Side-chain swaps in a minibinder against Exosporium protein C

The target was Exosporium protein C from Marininema halotolerans.

Target sequence: MSIQFLDMRVSQPNSYSLPYNTGPVVPITEPGTQVASIGVITKGVSQANQTDIRVVLRASIGLSCPSETVDYVTFRLFRIANGVTTLVFQGNQIVPSVPIIAGFTAADFHPTLPANGQLVYQAFVQATTANTVHLDGPVSFNGSAAAGTFS

Starting binder sequence: SYEEKYAGMTMKELLEKARANPSKAEYYVEKGRKIHEYYGNNVYQGPPEYQEKLNEVERLMDELLDVLNQ

Predicted structure:
């Protein structure tokens, strides 16, 4: 059995930070605001490797709070495959009164083979306090898929 | 719309053409992937309606890919 590289998709909705606290307000309603979407292709996976797919997802998400304010955000990563949306990763991050570049690295192990050969990944961010956290950027969201093992 | 400016047709029209001519489905799928890329890159800083457009594009991409995989 050999390892297959399947696909890598990159997304950089915003390459540079906006001025402090001028980005879109992050909502408090679940699941938050969607910052990006990518479609990762699995069509080339061999029959031997079909149950051994793994995807690494990475996001950088620039955030800030106003002066003398802090809040928390929740990052969520969803997979959409075969008409089903699955929560793959969820985590919390403090956002201080200064610009930061937060984000996450996540793994999606052995997703069910998508019948149409595509896994869609969506990244979301949700704040806790209304009209407080700003999405100043930068924002990037990328995924890489492989399958199989060499043993 | 971006899809009309880029592809000269909507996502639904891409799907209709792919279904009518499955031997050219790869061509229509490739256009759909670029449309998906655009809305994915612009959903959070774009107009509020871009979220609904992205949701629709994601659904219609599944149908386009189904044609390609027949």
């Amino acid at each position: 059995m050999s390892i297959q590289f399947l696909d890598m998709r990159v997304s950089q909705p915003n390459s540079y930070s906006l001025p402090y606290n001028t980005g879109p307000v992050v909502p408090i309603t679940e699941p938050g605001t969607q910052v990006a979407s990518i479609g990762v292709i699995t069509k080339g996976v061999s029959q031997a490797n079909q149950t051994d797919i793994r995807v690494v997802l990475r996001a950088s998400i620039g955030l800030s709070c106003p002066s003398e304010t802090v809040d928390y955000v929740t990052f969520r990563l969803f997979r959409i495959a075969n008409g089903v949306t699955t929560l793959v990763f969820q985590g919390n991050q403090i956002v201080p009164s200064v610009p930061i570049i937060a984000g996450f690295t996540a793994a999606d192990f052995h997703p069910t083979l998508p019948a149409n050969g595509q896994l869609v990944y969506q990244a979301f961010v949700q704040a806790t306090t209304a009209n407080t956290v700003h999405l100043d950027g930068p924002v990037s969201f990328n995924g890489s898929a492989a399958a199989g093992t060499f043993s | 719309s971006y899809e009309e400016k880029y592809a000269g047709m909507t996502m639904k029209e891409l799907l209709e053409k792919a279904r009518a001519n499955p031997s050219k489905a790869e061509y229509y799928v490739e256009k759909g992937r670029k449309i998906h890329e655009y809305y994915g890159n612009n959903v959070y800083q774009g107009p509020p309606e871009y979220q609904e457009k992205l949701n629709e594009v994601e659904r219609l991409m599944d149908e386009l890919l189904d044609v390609l995989n027949q």

All structures and changes in binding described here were computed, not measured.

R33M/N41Q/Y50E left the binder's predicted hold on the target far looser than the starting design's. In the binder's third helix, R33 had rested against target I41, near the like charge of target R9, and N41 had hydrogen-bonded to target S11. Binder Y50 had no steady partner. The candidate could not be placed reliably, so the cause stayed unclear and the starting design remained the current lead.

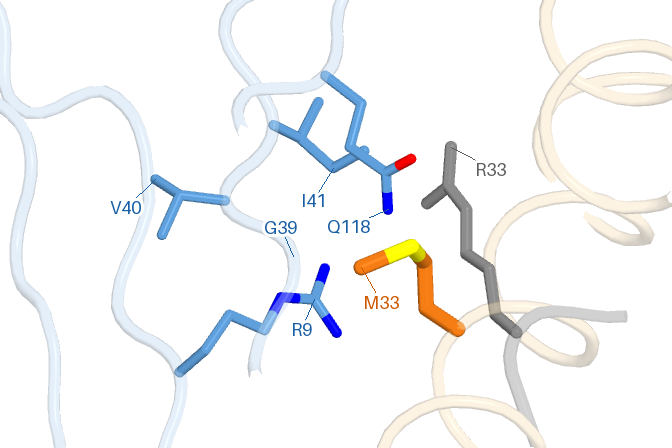
Binder R33M near target R9 and I41, with the old side chain gray, the new one orange and target residues blue. Throughout, dashed lines are the polar contacts of just the one model drawn; some don't hold up in repeat predictions, and the text doesn't count them.

Had H36I/G40A/V43N gone ahead, it would have given a far poorer predicted binder than the current lead. Binder H36 had hydrogen-bonded to target S37, G40 had skimmed the same strand, and V43 in the following loop had leaned on target Q34. No dependable complex emerged, possibly in part because isoleucine cannot supply histidine's hydrogen bond.

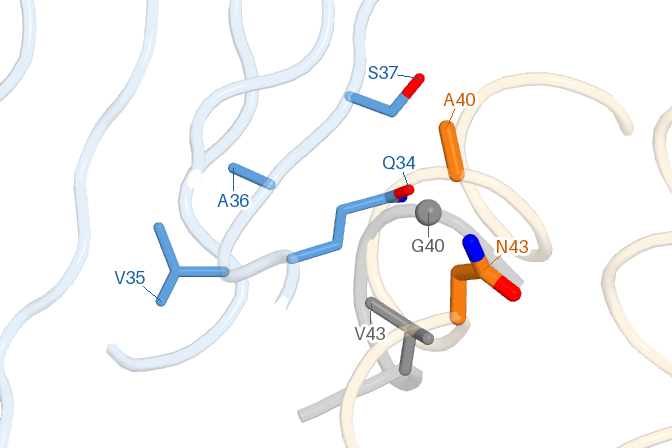
Binder V43N and G40A beside target Q34 through S37.

The R33Y/E58H/D66F candidate, modelled with the target, seemed a much weaker binder. In the binder's fourth helix, E58 had hydrogen-bonded to target S37 and Q122, while D66 had only grazed target N116. Three new rings may have been hard to accommodate, but their positions were uncertain.

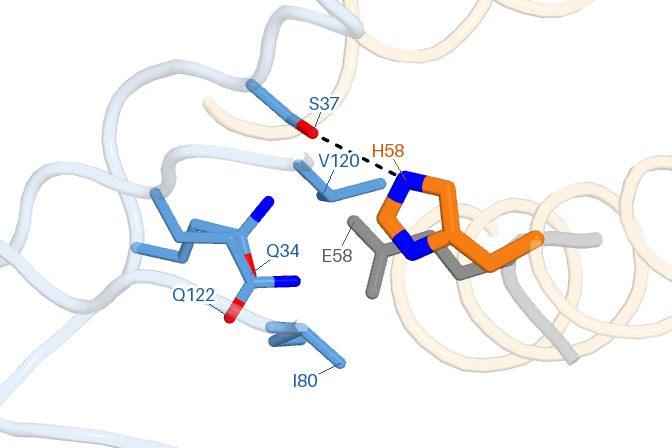
Binder E58H among target S37, V120 and Q122.

With N41Q/E58I, predicted binding strength grew. The longer binder Q41 lay against target S11 and hydrogen-bonded to the backbone of target Q12. Binder I58 gave up glutamate's hydrogen bonds but kept contact with target V120, a natural partner for a nonpolar side chain. Elsewhere, binder R33 gained a salt bridge to target D7, and binder G40 a backbone hydrogen bond to target S37. Neither swap could be credited alone, and both were carried into the current lead.

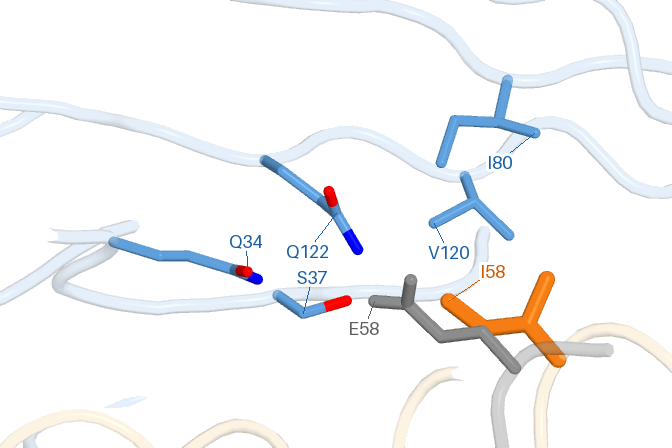
Binder E58I among target S37, I80, V120 and Q122.

By the model's reckoning, L54K/D62L bound far more weakly than the current lead. Binder L54 had sat against target S37, and binder D62 had hydrogen-bonded to target N116 and Q118. Burying a charge or losing those bonds could each have been costly, though there was no trustworthy structure to check.

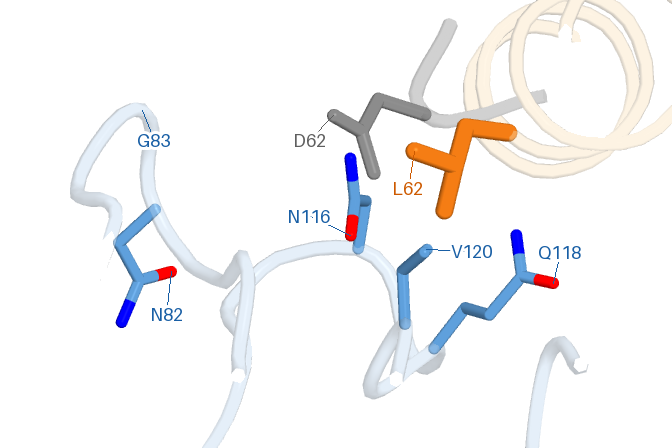
Binder D62L near target N116 and Q118.

R33W/H36I/Q45G loosened the predicted hold greatly. The swaps removed the binder's salt bridge to target D7 and side-chain hydrogen bonds to target S37 and N14. Glycine may also have made the binder loop floppier, and the candidate found no settled position.

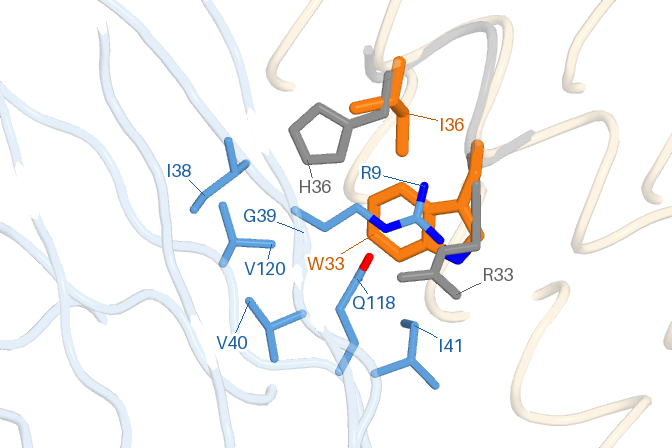
Binder R33W and H36I, overlaid on the earlier pose, near target R9, I38 and I41.

Adopting Q41D/I58E would have meant a weaker predicted binder than the current lead. Binder D41 hydrogen-bonded to target S11 instead of the Q12 backbone, and binder E58 recovered its bonds to target S37 and Q122 but lost contact with target V120. The backbone bond between binder G40 and target S37 also disappeared. One reading is that the carboxylates' hydrogen bonds did not repay the cost of shedding water.

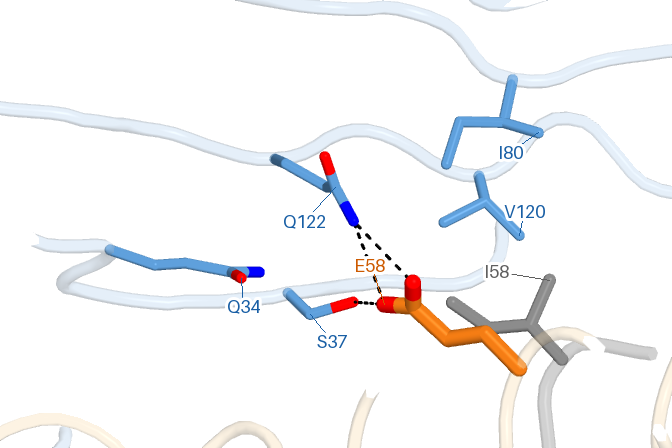
Binder I58E among target S37, V120 and Q122.

In the modelled complex, R33F/Y44L/Q51H looked much weaker. Y44 in the binder loop had nestled among target P13, V35, L135 and V139 while hydrogen-bonding to target N14, and binder Q51 had bonded to target Q34. Leucine lacks tyrosine's reach and hydroxyl, but with R33's salt bridge also gone and no reliable placement, blame could not be assigned.

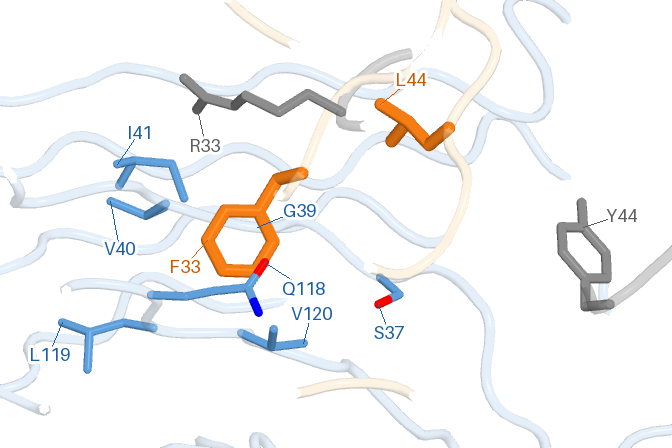
Binder Y44L and R33F, overlaid on the earlier pose, with target S37, I41 and V120.

For Q45L/L54N/M61N, computed binding strength rose. Binder L45 traded a hydrogen bond to target N14 for close contact with target P13, N14 and P24, where proline rings offer leucine a nonpolar surface. Binder N54 made the opposite trade, replacing leucine's simple contact with hydrogen bonds to target Q34 and S37. Binder position 61 still only brushed target Q118. Binder Y44 added bonds to the backbone of target L135 and D136, although the salt bridge to target D7 was lost. Better-matched chemistry at 45 and 54 plausibly helped, but no swap was isolated. All three joined the current lead.

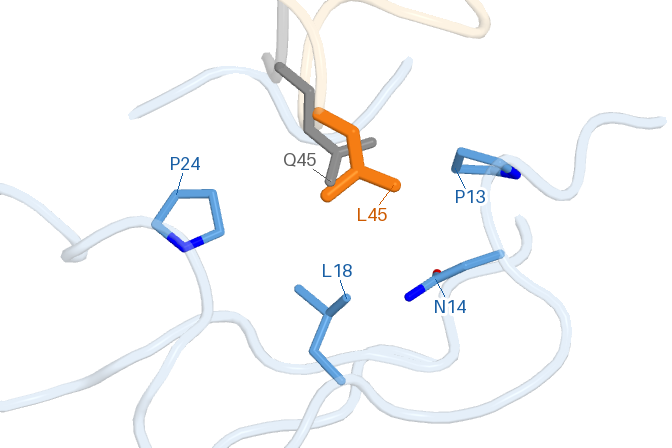
Binder Q45L beside target P13, N14, L18 and P24.

The model rated E37H/D62Q/L68I about as good a binder as the current lead. Binder H37 lost glutamate's salt bridge to target R9, while the longer binder Q62 kept its bonds to target N116 and added one to Q118. Binder position 68 stayed at the fringe, by target K43. Gain and loss may have cancelled, and the swaps were not kept.

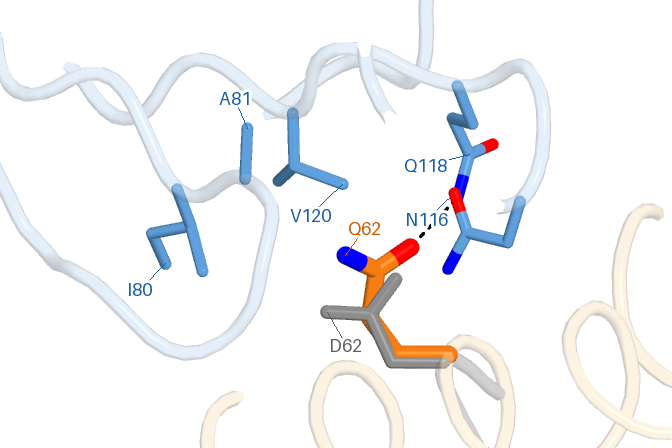
Binder D62Q near target N116 and Q118.

E37R/L45V left the predicted grip far looser, with no convincing bound arrangement. Arginine at binder position 37 would put a positive charge where glutamate had paired with target R9, and valine may have been too short to span target P13 and P24 as binder L45 had.

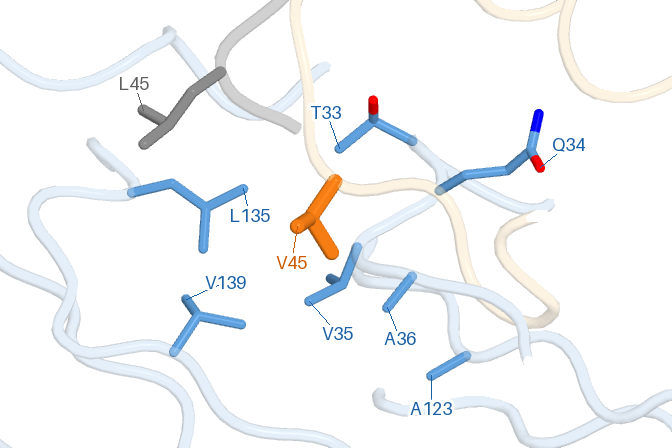
Binder L45V, overlaid on the earlier pose, with target V35, L135 and V139.

Had Y44W/I58L been accepted, predicted binding would have fallen far below the current lead's. Besides its nonpolar contacts, binder Y44 had hydrogen-bonded to target N14 and the backbone of target L135, D136 and G137, a network that bulkier tryptophan probably could not reproduce. Leucine also changed the shape that binder I58 had presented to target V120 and Q122. The complex was too uncertain to separate these effects.

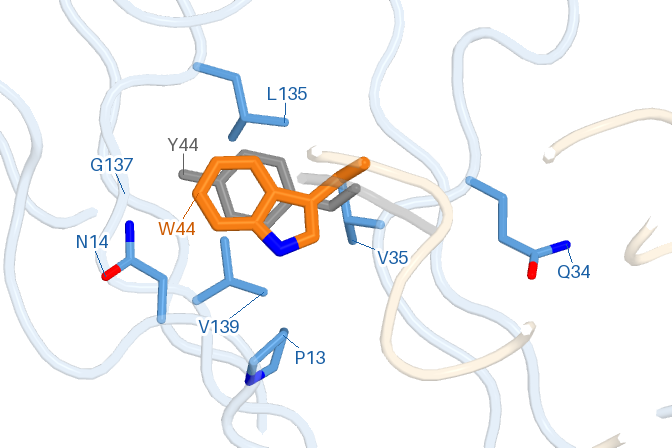
Binder Y44W among target P13, N14, L135 and G137.

Modelled on the target, G40A/L65F seemed no different as a binder. Binder A40 rested against target S37, where glycine had made a backbone hydrogen bond. Binder F65 kept leucine's contacts with target N116 and Q118 and also reached target I41, while binder Y44 lost some bonds to the target backbone. The added bulk apparently fitted without net benefit, so the current lead stood.

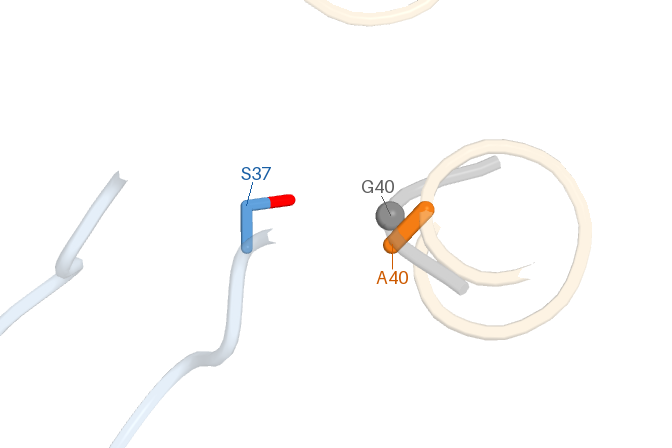
Binder G40A beside target S37.

With V43I/Q51M/N61D, expected binding strength shrank sharply. Binder Q51 had been hydrogen-bonded to target T33 and Q34, a role methionine is poorly equipped for. The other swaps added bulk beside target Q34 and charge near target Q118, and without a credible complex, any of them could have contributed.

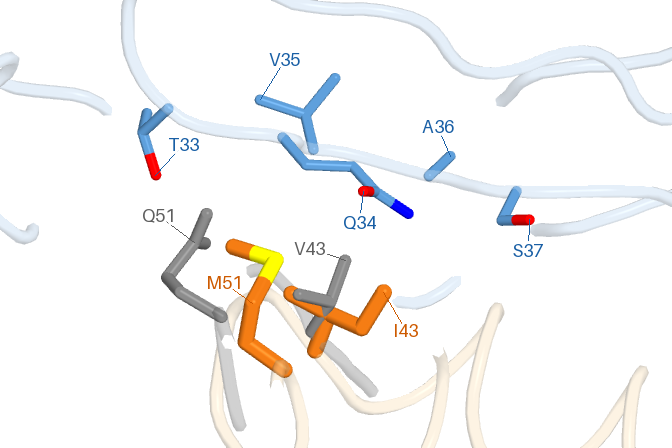
Binder Q51M and V43I near target T33, Q34 and V35.

By the model's estimate, R33W/L65M bound much more weakly than the current lead. Binder R33 had merely sat near the like charge of target R9, and binder L65 had lain against target N116 and Q118. Those contacts did not explain why the candidate lost its defined position.

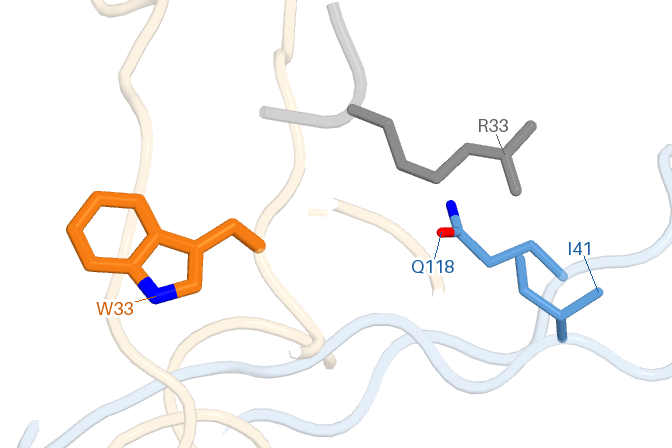
Binder R33W, overlaid on the earlier pose, near target I41 and Q118.

V43N/Y44M/I58Y made the computed hold far looser. Methionine removed the ring and hydroxyl of binder Y44, asparagine made its neighbour polar, and a large ring replaced binder I58 against target V120. No clear binding mode remained, perhaps because the loop lost its anchor while the helix became crowded.

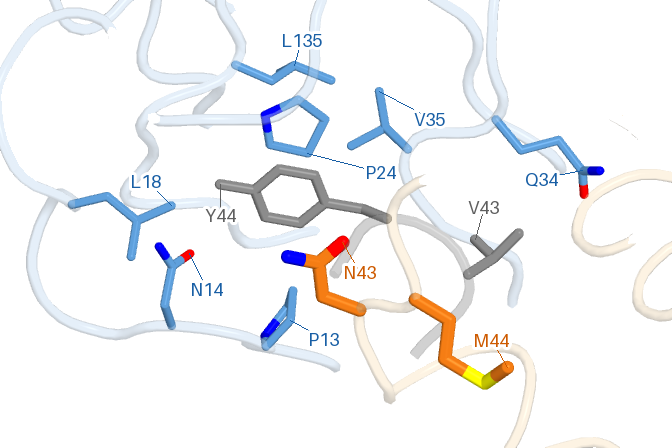
Binder Y44M and V43N, overlaid on the earlier pose, near target P13, N14, Q34 and L135.

Taking Q51S/N55T would have produced a far weaker predicted binder than the current lead. Binder Q51 had hydrogen-bonded to target T33 and Q34, and binder N55 to target Q34 and Q122. Serine and threonine are polar too, so the amides' reach and geometry may have mattered, though the candidate's placement was unreliable.

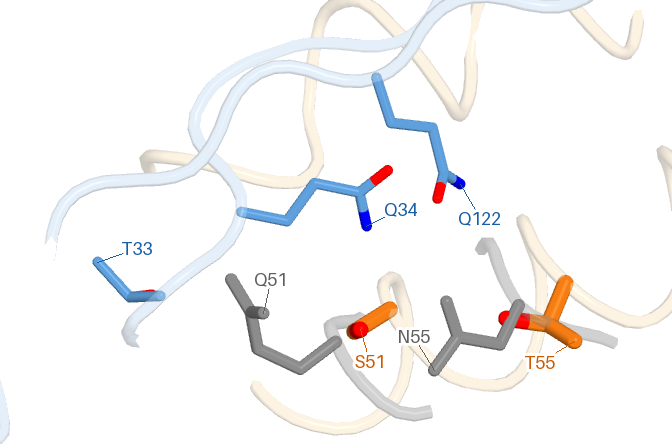
Binder Q51S and N55T near target T33, Q34 and Q122.

The N54A/D66T candidate appeared much weaker when modelled, and settled into no definite position. Alanine could not keep binder N54's hydrogen bonds to target Q34 and S37, and threonine may have disturbed the bond from binder D66 to target N116.

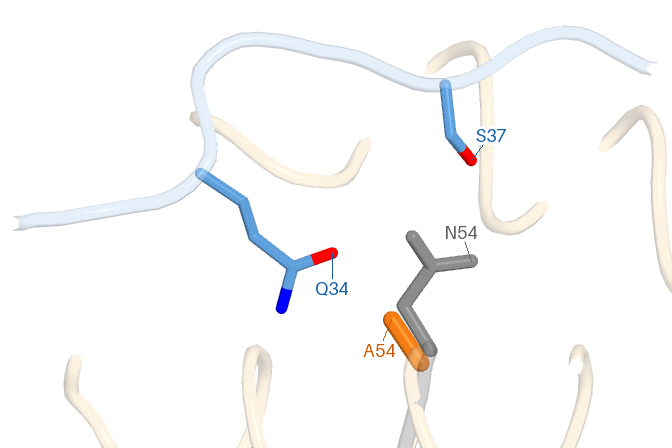
Binder N54A, overlaid on the earlier pose, beside target Q34 and S37.

For L45I/N54L/I58E, predicted binding strength dropped steeply. Binder I45 touched target P13 but no longer N14 or P24. Binder L54 met target S37 without asparagine's hydrogen bonds, and binder E58 bonded to target S37 and Q122 but lost target V120. Binder Q51 also lost its bond to target T33. This suggested that both side-chain shape and the placement of polar groups mattered.

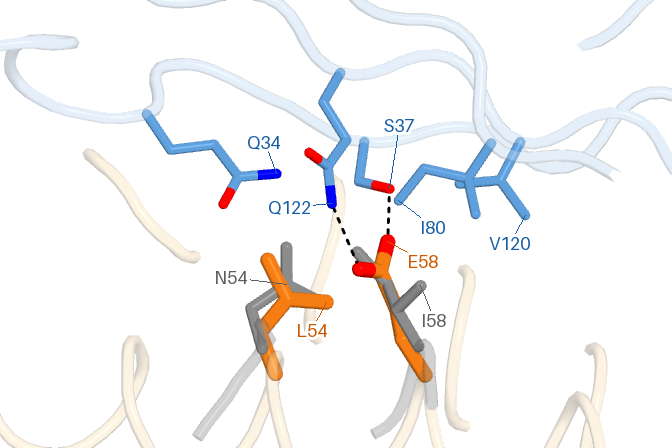
Binder I58E and N54L among target Q34, S37, V120 and Q122.

The best design overall carried N41Q/Q45L/L54N/E58I/M61N. It was predicted to bind far better than the starting design, with a confidently modelled interface.

Final binder sequence: SYEEKYAGMTMKELLEKARANPSKAEYYVEKGRKIHEYYGQNVYLGPPEYQEKNNEVIRLNDELLDVLNQ

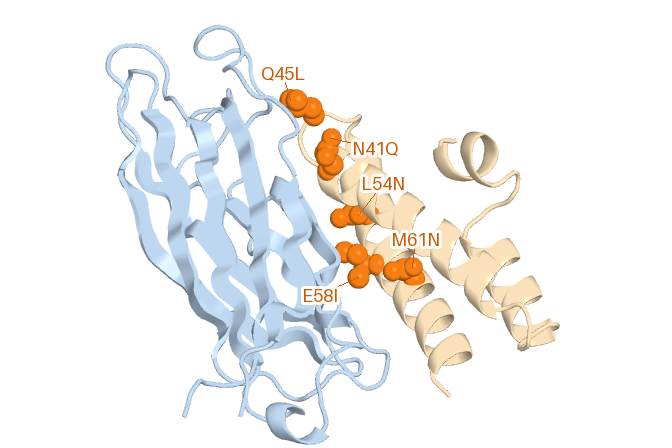
The whole final complex, with the target pale blue, the binder pale orange and side chains that differ from the start as orange spheres.

Against this target, the predictions favored a binder loop with tyrosine at 44, its ring among target P13, P24, V35, L135 and V139 and its hydroxyl available for hydrogen bonds, and leucine at 45 spanning the target prolines. Along the binder's fourth helix, they favored amides at 51, 54 and 55 around target Q34, isoleucine at 58 against target V120, and polar side chains at 62, 66 and 69 around target N116, with leucine or phenylalanine at 65. In the third helix, the favored design had H36 and a small residue at 40 by target S37, E37 opposite target R9, and Q41 by target P13.

The predictions argued against glutamate at binder position 58, arginine at 37, beta-branched residues at 45, and shortened or nonpolar replacements for the amides facing target Q34. Every candidate that replaced binder R33, H36, V43 or Y44 also fared far worse. Because swaps always came in groups, each of these preferences is an inference from combinations.